Scientist: The target is a DUF4258 domain-containing protein from Methanocella, possibly a single domain of it: MADFHRYPIKLSGHAAERLGERFKLYDEDEIRHYIKNAEVVDPFGKEGSIGILQCRFGDRKLRFVCKISEKVLVVITVEEY

The starting nanobody, numbered sequentially along the chain, is: QVQLQESGGGLVQAGGSLRLSCAASGYTGIIYTMGWYRQAPGKEREFVAAIRIVGIIKYADSVKGRFTISRDNAKNTVYLQMNSLKPEDTAVYYCAARLLDNRDVDYWGQGTQVTVSS

Computed backbone of the complex, before any changes:
Amino acid sequence: MADFHRYPIKLSGHAAERLGERFKLYDEDEIRHYIKNAEVVDPFGKEGSIGILQCRFGDRKLRFVCKISEKVLVVITVEEY
Amino acid sequence: QVQLQESGGGLVQAGGSLRLSCAASGYTGIIYTMGWYRQAPGKEREFVAAIRIVGIIKYADSVKGRFTISRDNAKNTVYLQMNSLKPEDTAVYYCAARLLDNRDVDYWGQGTQVTVSS
Repeated sequence: MADFHRYPIKLSGHAAERLGERFKLYDEDEIRHYIKNAEVVDPFGKEGSIGILQCRFGDRKLRFVCKISEKVLVVITVEEY
Repeated sequence: QVQLQESGGGLVQAGGSLRLSCAASGYTGIIYTMGWYRQAPGKEREFVAAIRIVGIIKYADSVKGRFTISRDNAKNTVYLQMNSLKPEDTAVYYCAARLLDNRDVDYWGQGTQVTVSS
């Protein structure tokens, strides 16, 4: 099992743009806080596999599509659930 | 190129159940949507069910409450649990996929036959 809580978090340009445009969430430190405290909805497996994280943002649910690559948690995209 | 391989089809009596699987291979990116369509003889292919990578699901009205779609992202595999089968569900069932980086292109499996006898 990957211990992603210790990994640095990298936002893809697409994920960052979508967070800003759709959720008005522009502060990277605030975004990293949400991701670090998110629930695991679909666990990560091997290197490079996809995991799904979920957080609450007010009364909304956000799901982050992520992968772990070279001990970095890469946020690929975000969707409202 | 994405390759999709269906399995789990067969002959079943009305009221019975089948579980279809579809495994995707040959692609190193991310599959955004996986789903199922079906085609009965002499009819056009119709939508059955789809599931997005984040878990958002859509069903055709004709299968709601009887069919359940799920996916295992680690295996790039989608499943269709078909309960309370009717003769009208008889068709070739096709797996379909859309990639995250090109949602305008659909990839299709070769199909698996489901036959429901009364």

All the structures and binding outcomes here are computed, and none is measured.

The first step is Ile53Phe in the binder's CDR2, where isoleucine rests against the target's Val65. Does it weaken or strengthen the predicted grip?

Colleague: It weakens it. The variant has no reliable placement on the target, so I can only infer that the ring is too bulky.

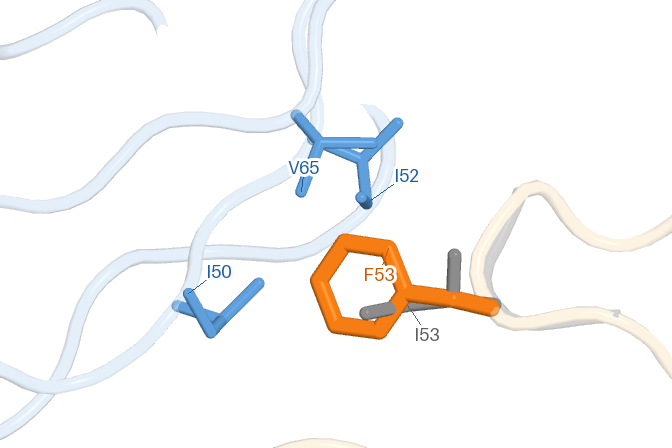
Ile53Phe overlaid on the earlier pose near target Ile50, Ile52 and Val65, with the old side chain gray, the new one orange and target residues blue. The close-ups each come from a single predicted structure, whose polar contacts are dashed; some don't hold up in repeat predictions, and the text doesn't count them.

Scientist: Is Ile53Val, which shortens that same side chain against target Val65, a neutral change?

Colleague: No, it's predicted to be detrimental, and the placement is again uncertain. With larger and smaller residues both losing, isoleucine may fit this spot closely.

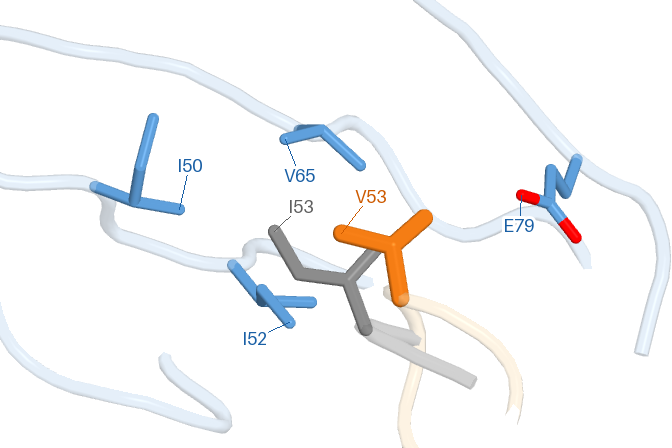
Ile53Val with target Ile50, Ile52, Val65 and Glu79.

Scientist: In CDR1, binder Ile30 lies against the target's Ile50 and Ile76. Does the Ile30Arg variant hold on as well as before?

Colleague: No, it's expected to hold less well, and no dependable binding arrangement emerges. A charged group probably suits those two hydrophobic neighbours poorly.

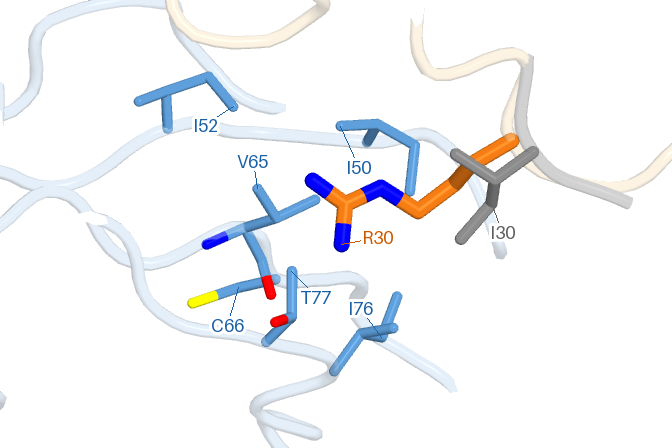
Ile30Arg overlaid on the earlier pose near target Ile50, Ile52, Val65 and Ile76.

Scientist: Binder Gly55 in CDR2 only grazes the target's Arg63 and Tyr81. What does Gly55Tyr do to the grip?

Colleague: It strengthens the predicted grip and becomes the baseline. The tyrosine lies against target Val41 and Asp42 and hydrogen-bonds to Asp42, while binder Val54 gains contact with target Ile52. The ring seems to cover strand surface that glycine cannot reach.

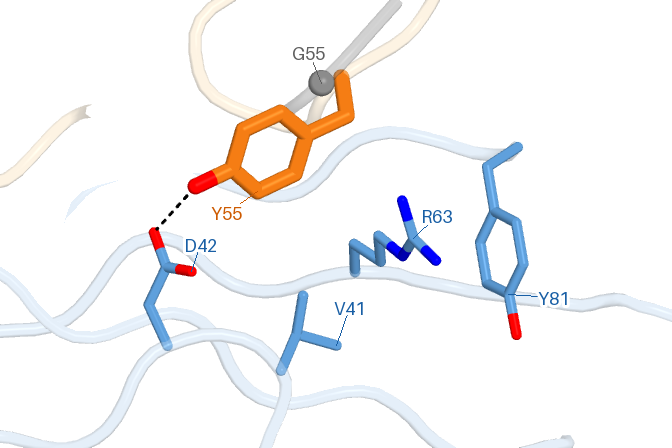
Gly55Tyr with target Val41, Asp42, Arg63 and Tyr81.

Scientist: Is Ile30Lys neutral, at the binder's contact with target Ile50 and Ile76?

Colleague: No, predicted binding is far worse, with no trustworthy placement. As with arginine, the likely cost is putting a charge on a hydrophobic patch.

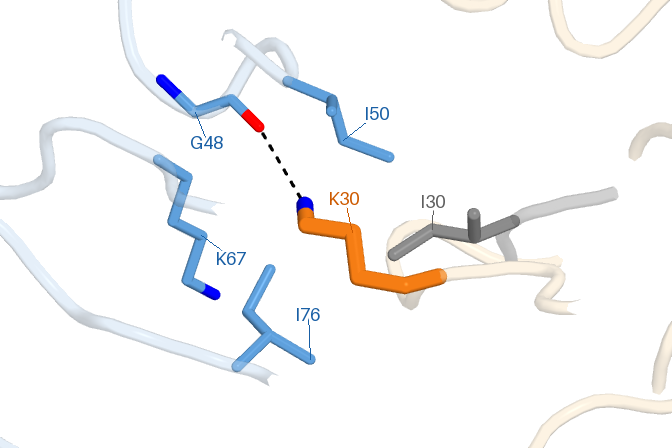
Ile30Lys with target Gly48, Ile50, Lys67 and Ile76.

Scientist: Binder Arg103 in CDR3 sits near another positive charge, the target's Arg18. Does Arg103Tyr hold on as well as the baseline?

Colleague: No, it's modelled as holding less well. The tyrosine finds no lasting partner on the target. Removing a repulsion might be expected to help, so the contacts don't explain this loss.

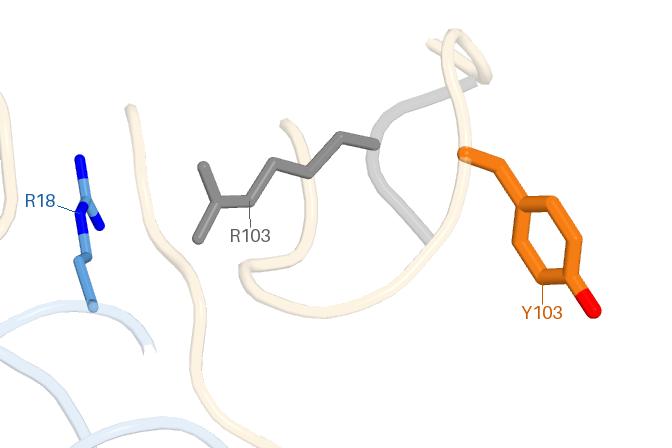
Arg103Tyr with target Arg18.

Scientist: Tyr55Ser replaces the binder's ring against target Val41 and Asp42 but keeps a hydroxyl. Is the grip weaker or stronger?

Colleague: Much weaker in the prediction, and the binder's position becomes uncertain. Serine is probably too short to supply either the ring's surface or its hydrogen bond.

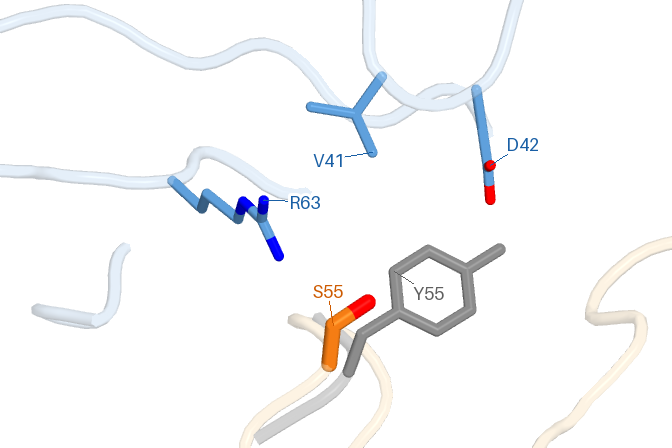
Tyr55Ser overlaid on the earlier pose near target Val41, Asp42 and Arg63.

Scientist: Is Arg103Lys, at the binder position near target Arg18, neutral for binding?

Colleague: Yes, it's predicted to be about neutral, and the baseline keeps arginine. Lysine makes no persistent target contact. Since it is tolerated and tyrosine is not, a flexible, positive side chain may help indirectly.

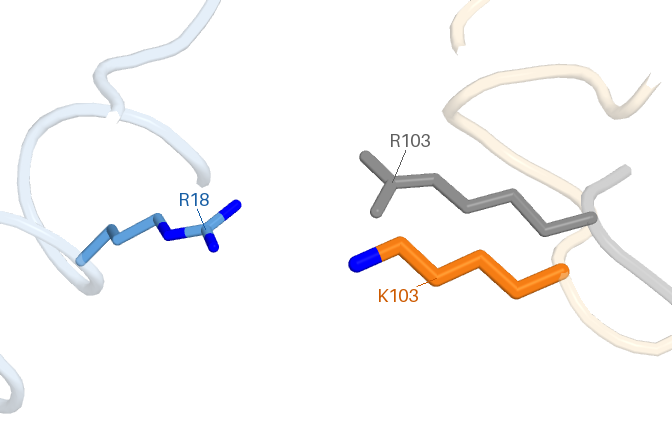
Arg103Lys with target Arg18.

Scientist: Binder Ile56 in CDR2 leans on the target's Tyr81. Does the Ile56Arg variant hold on as well?

Colleague: Yes, and it's predicted to hold even better, so it joins Gly55Tyr in the baseline. Arginine keeps the contact with Tyr81, though binder Val54 loses target Ile52. Its charge may suit the nearby target Glu79 and Glu80, but no new bond appears at this step to confirm that.

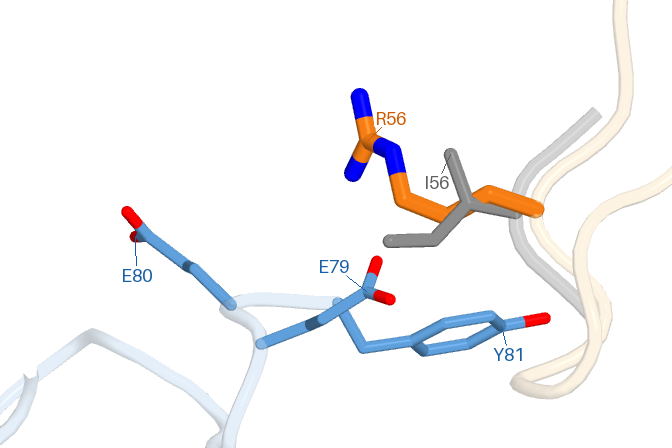
Ile56Arg with target Glu79, Glu80 and Tyr81.

Scientist: Tyr55Gly restores the binder's original residue where tyrosine meets target Val41 and Asp42. Does that weaken or strengthen the grip?

Colleague: It weakens the computed grip greatly. Glycine again only brushes target Arg63 and Tyr81, which suggests the tyrosine's contacts still matter with binder Arg56 present.

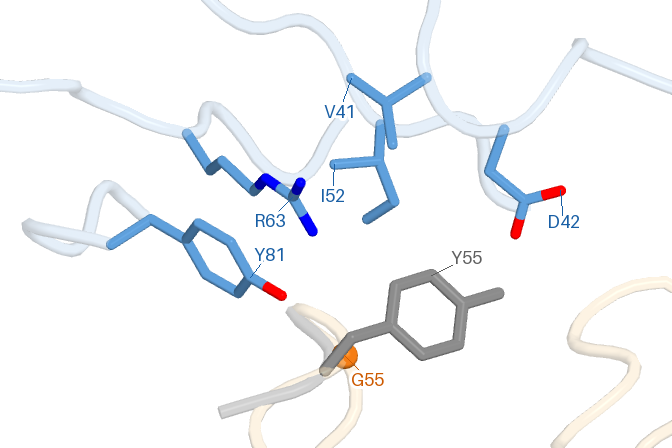
Tyr55Gly with target Val41, Asp42, Arg63 and Tyr81.

Scientist: On this baseline, is Ile53Phe a neutral change to the binder's contact with target Val65?

Colleague: No, it's predicted to be highly detrimental, without a reliable bound arrangement. The two mutations nearby apparently make no room for a ring here.

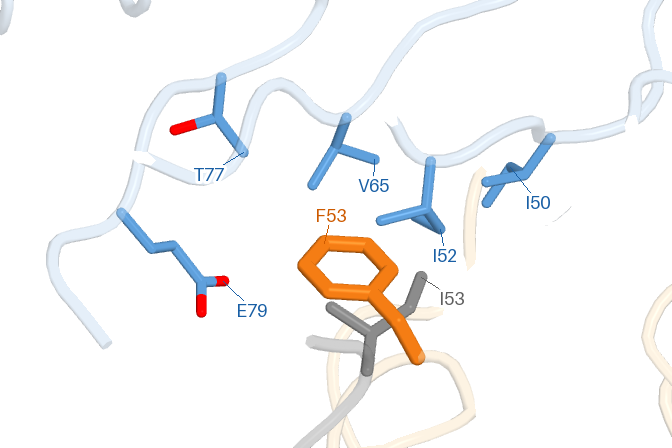
Ile53Phe with target Ile50, Ile52, Val65, Thr77 and Glu79.

Scientist: Binder Tyr55 touches target Val41 and hydrogen-bonds to the acidic Asp42. Does Tyr55Lys hold on as well?

Colleague: No, its expected hold is far poorer. Lysine touches Asp42 and forms a salt bridge with it, but loses Val41. An ion pair, which competes with water, seems a poor exchange for the ring's broad contact.

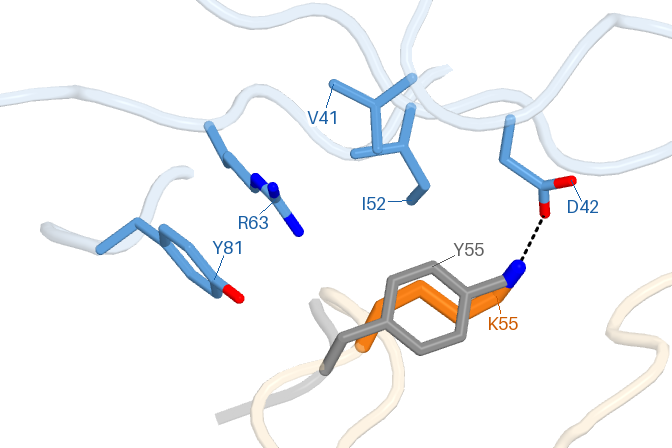
Tyr55Lys with target Val41, Asp42, Ile52 and Arg63.

Scientist: Ile53Leu keeps the size of the binder side chain against target Val65. Which way does the grip go?

Colleague: It's predicted to weaken sharply, and the binder cannot be placed with confidence. Leucine branches one carbon farther from the backbone, so shape probably matters here as well as size.

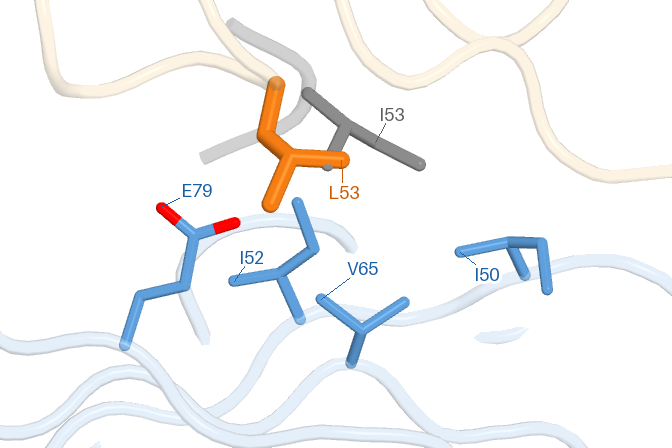
Ile53Leu overlaid on the earlier pose near target Ile50, Ile52, Val65 and Glu79.

Scientist: Binder Tyr32 in CDR1 rests on the target's Glu79 and hydrogen-bonds to it. Is Tyr32Leu neutral?

Colleague: No, it's predicted to be beneficial, and it enters the baseline alongside Gly55Tyr and Ile56Arg. Leucine loses the hydrogen bond and hardly reaches Glu79, so the contacts don't account for the gain. Perhaps that bond is dispensable because binder Arg52 already pairs with Glu79.

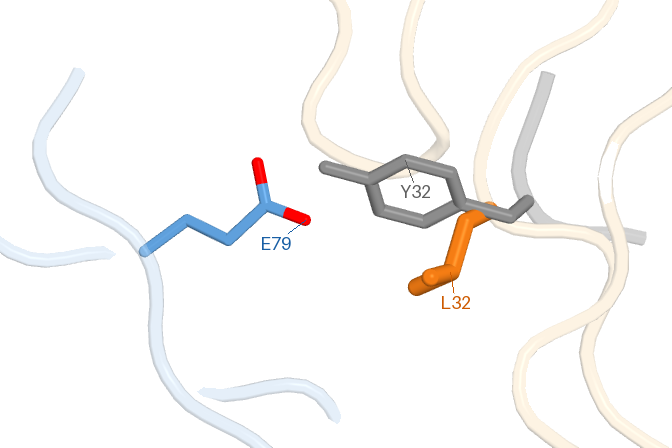
Tyr32Leu with target Glu79.

Scientist: In this baseline, binder Leu100 in CDR3 sits against His14 on a target helix. Does Leu100Phe hold on as well?

Colleague: No, the modelled hold is weaker. Phenylalanine keeps no stable target contact, although binder Asp101 gains a salt bridge with target Arg18. The rigid ring may fit less well beside His14, and the new bridge apparently doesn't compensate.

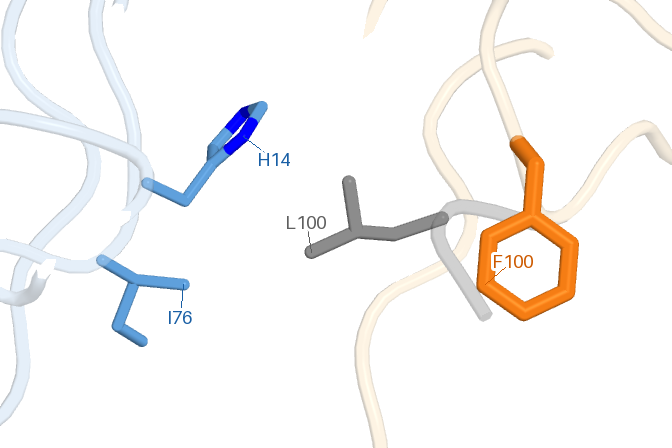
Leu100Phe with target His14 and Ile76.

Scientist: Does Tyr55Val, at the binder's contact with target Val41 and Asp42, loosen or tighten the grip?

Colleague: It loosens the predicted grip a great deal and leaves the placement unresolved. Valine cannot make the side-chain hydrogen bond and probably lacks the reach.

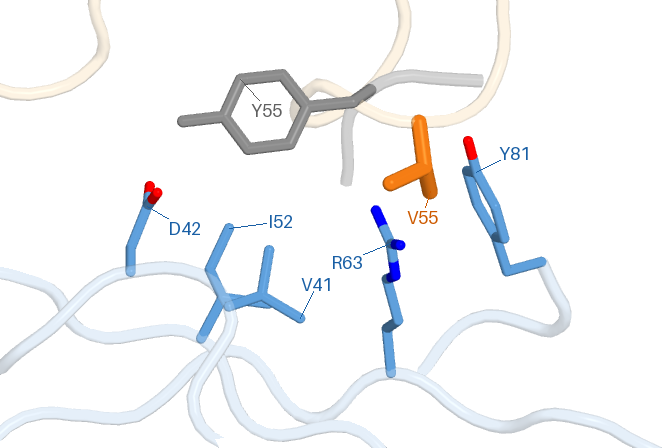
Tyr55Val overlaid on the earlier pose near target Val41, Asp42, Ile52 and Arg63.

Scientist: Tyr55Leu offers those same two target residues a longer hydrophobic side chain than valine. Is that mutation neutral?

Colleague: No, computed binding is far worse than the baseline's. Leucine touches target Asp42 and Ile52, but the Val41 contact and the hydrogen bond are gone. Hydrophobicity alone seems insufficient.

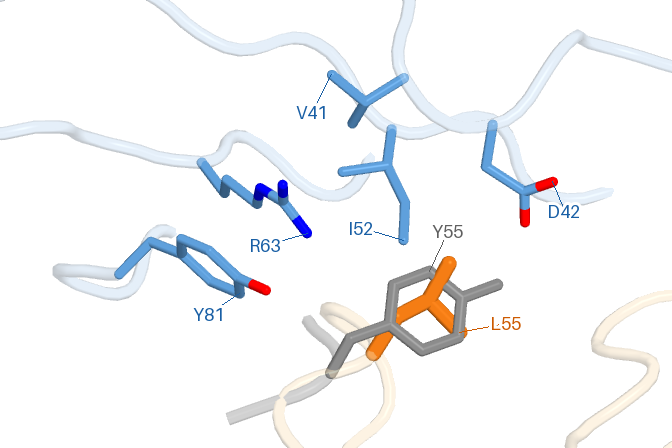
Tyr55Leu with target Val41, Asp42, Ile52 and Arg63.

Scientist: With Leu32 now in the binder, does Ile53Leu, at the contact with target Val65, hold on as well as the baseline?

Colleague: No, it's again predicted to hold far less well, with no convincing placement. The apparent need for isoleucine's shape survives the CDR1 mutation.

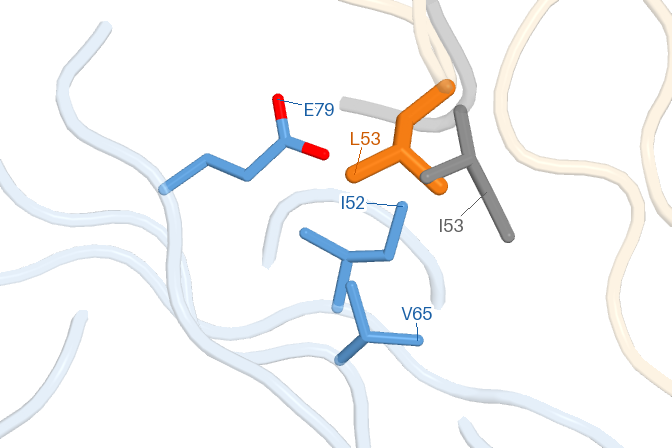
Ile53Leu overlaid on the earlier pose near target Ile52, Val65 and Glu79.

Scientist: Binder Arg56 now hydrogen-bonds to the backbone of target Glu80, besides lying against Tyr81. Does the reversion Arg56Ile weaken or strengthen the grip?

Colleague: It greatly weakens the predicted grip, so arginine stays. Isoleucine still meets Tyr81 but loses the hydrogen bond. Arginine probably does two jobs, with its carbon chain providing contact and its tip donating the bond.

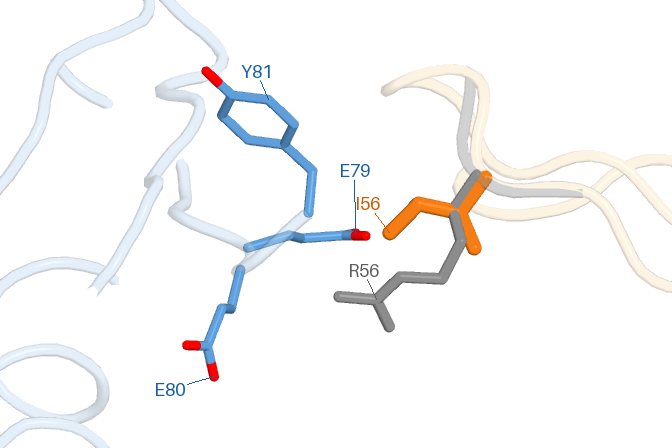
Arg56Ile with target Glu79, Glu80 and Tyr81.

Scientist: Which design comes out best overall?

Colleague: The one carrying Tyr32Leu + Gly55Tyr + Ile56Arg. It's predicted to bind far better than the starting nanobody, with moderate confidence in the modelled interface.

Its sequence is: QVQLQESGGGLVQAGGSLRLSCAASGYTGIILTMGWYRQAPGKEREFVAAIRIVYRIKYADSVKGRFTISRDNAKNTVYLQMNSLKPEDTAVYYCAARLLDNRDVDYWGQGTQVTVSS

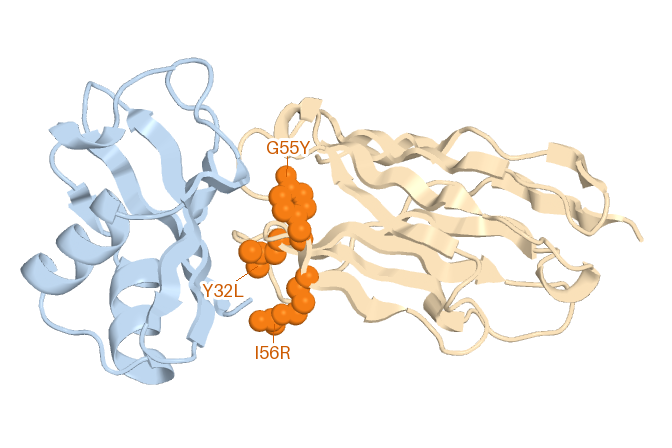
The whole final complex, with the target pale blue, the binder pale orange and the side chains from Tyr32Leu + Gly55Tyr + Ile56Arg as orange spheres.

Scientist: What does this target want from a binder?

Colleague: The predictions favor an interface carried mainly by CDR2, lying across the target's strands. Binder Ile53 supplies a particular hydrophobic shape against target Val65. Binder Tyr55 brings a ring and a hydrogen bond to the patch formed by target Val41 and Asp42, and binder Arg56 brings a long donor that reaches the target's Glu80 backbone while touching Tyr81.

On either side, they favor aliphatic residues: binder Ile30 against target Ile50 and Ile76, and binder Leu100 against target His14. Leucine at binder position 32 and a positive residue at 103 are also preferred, for less clear reasons. The modelled interface retains binder Arg52's salt bridge to target Glu79, binder Val54's backbone hydrogen bond to target Arg63, and a hydrogen bond from framework Asn73 to target Asp42, though no step tests those residues.

The predictions argue against a positive charge at binder position 30, resizing or rebranching 53, replacing tyrosine at 55 with a small, aliphatic or positive residue, returning 56 to isoleucine, and putting an aromatic ring at 100 or 103. Where a mutation gains a salt bridge but gives up a close side-chain fit, predicted binding falls, so that fit is the thing to protect.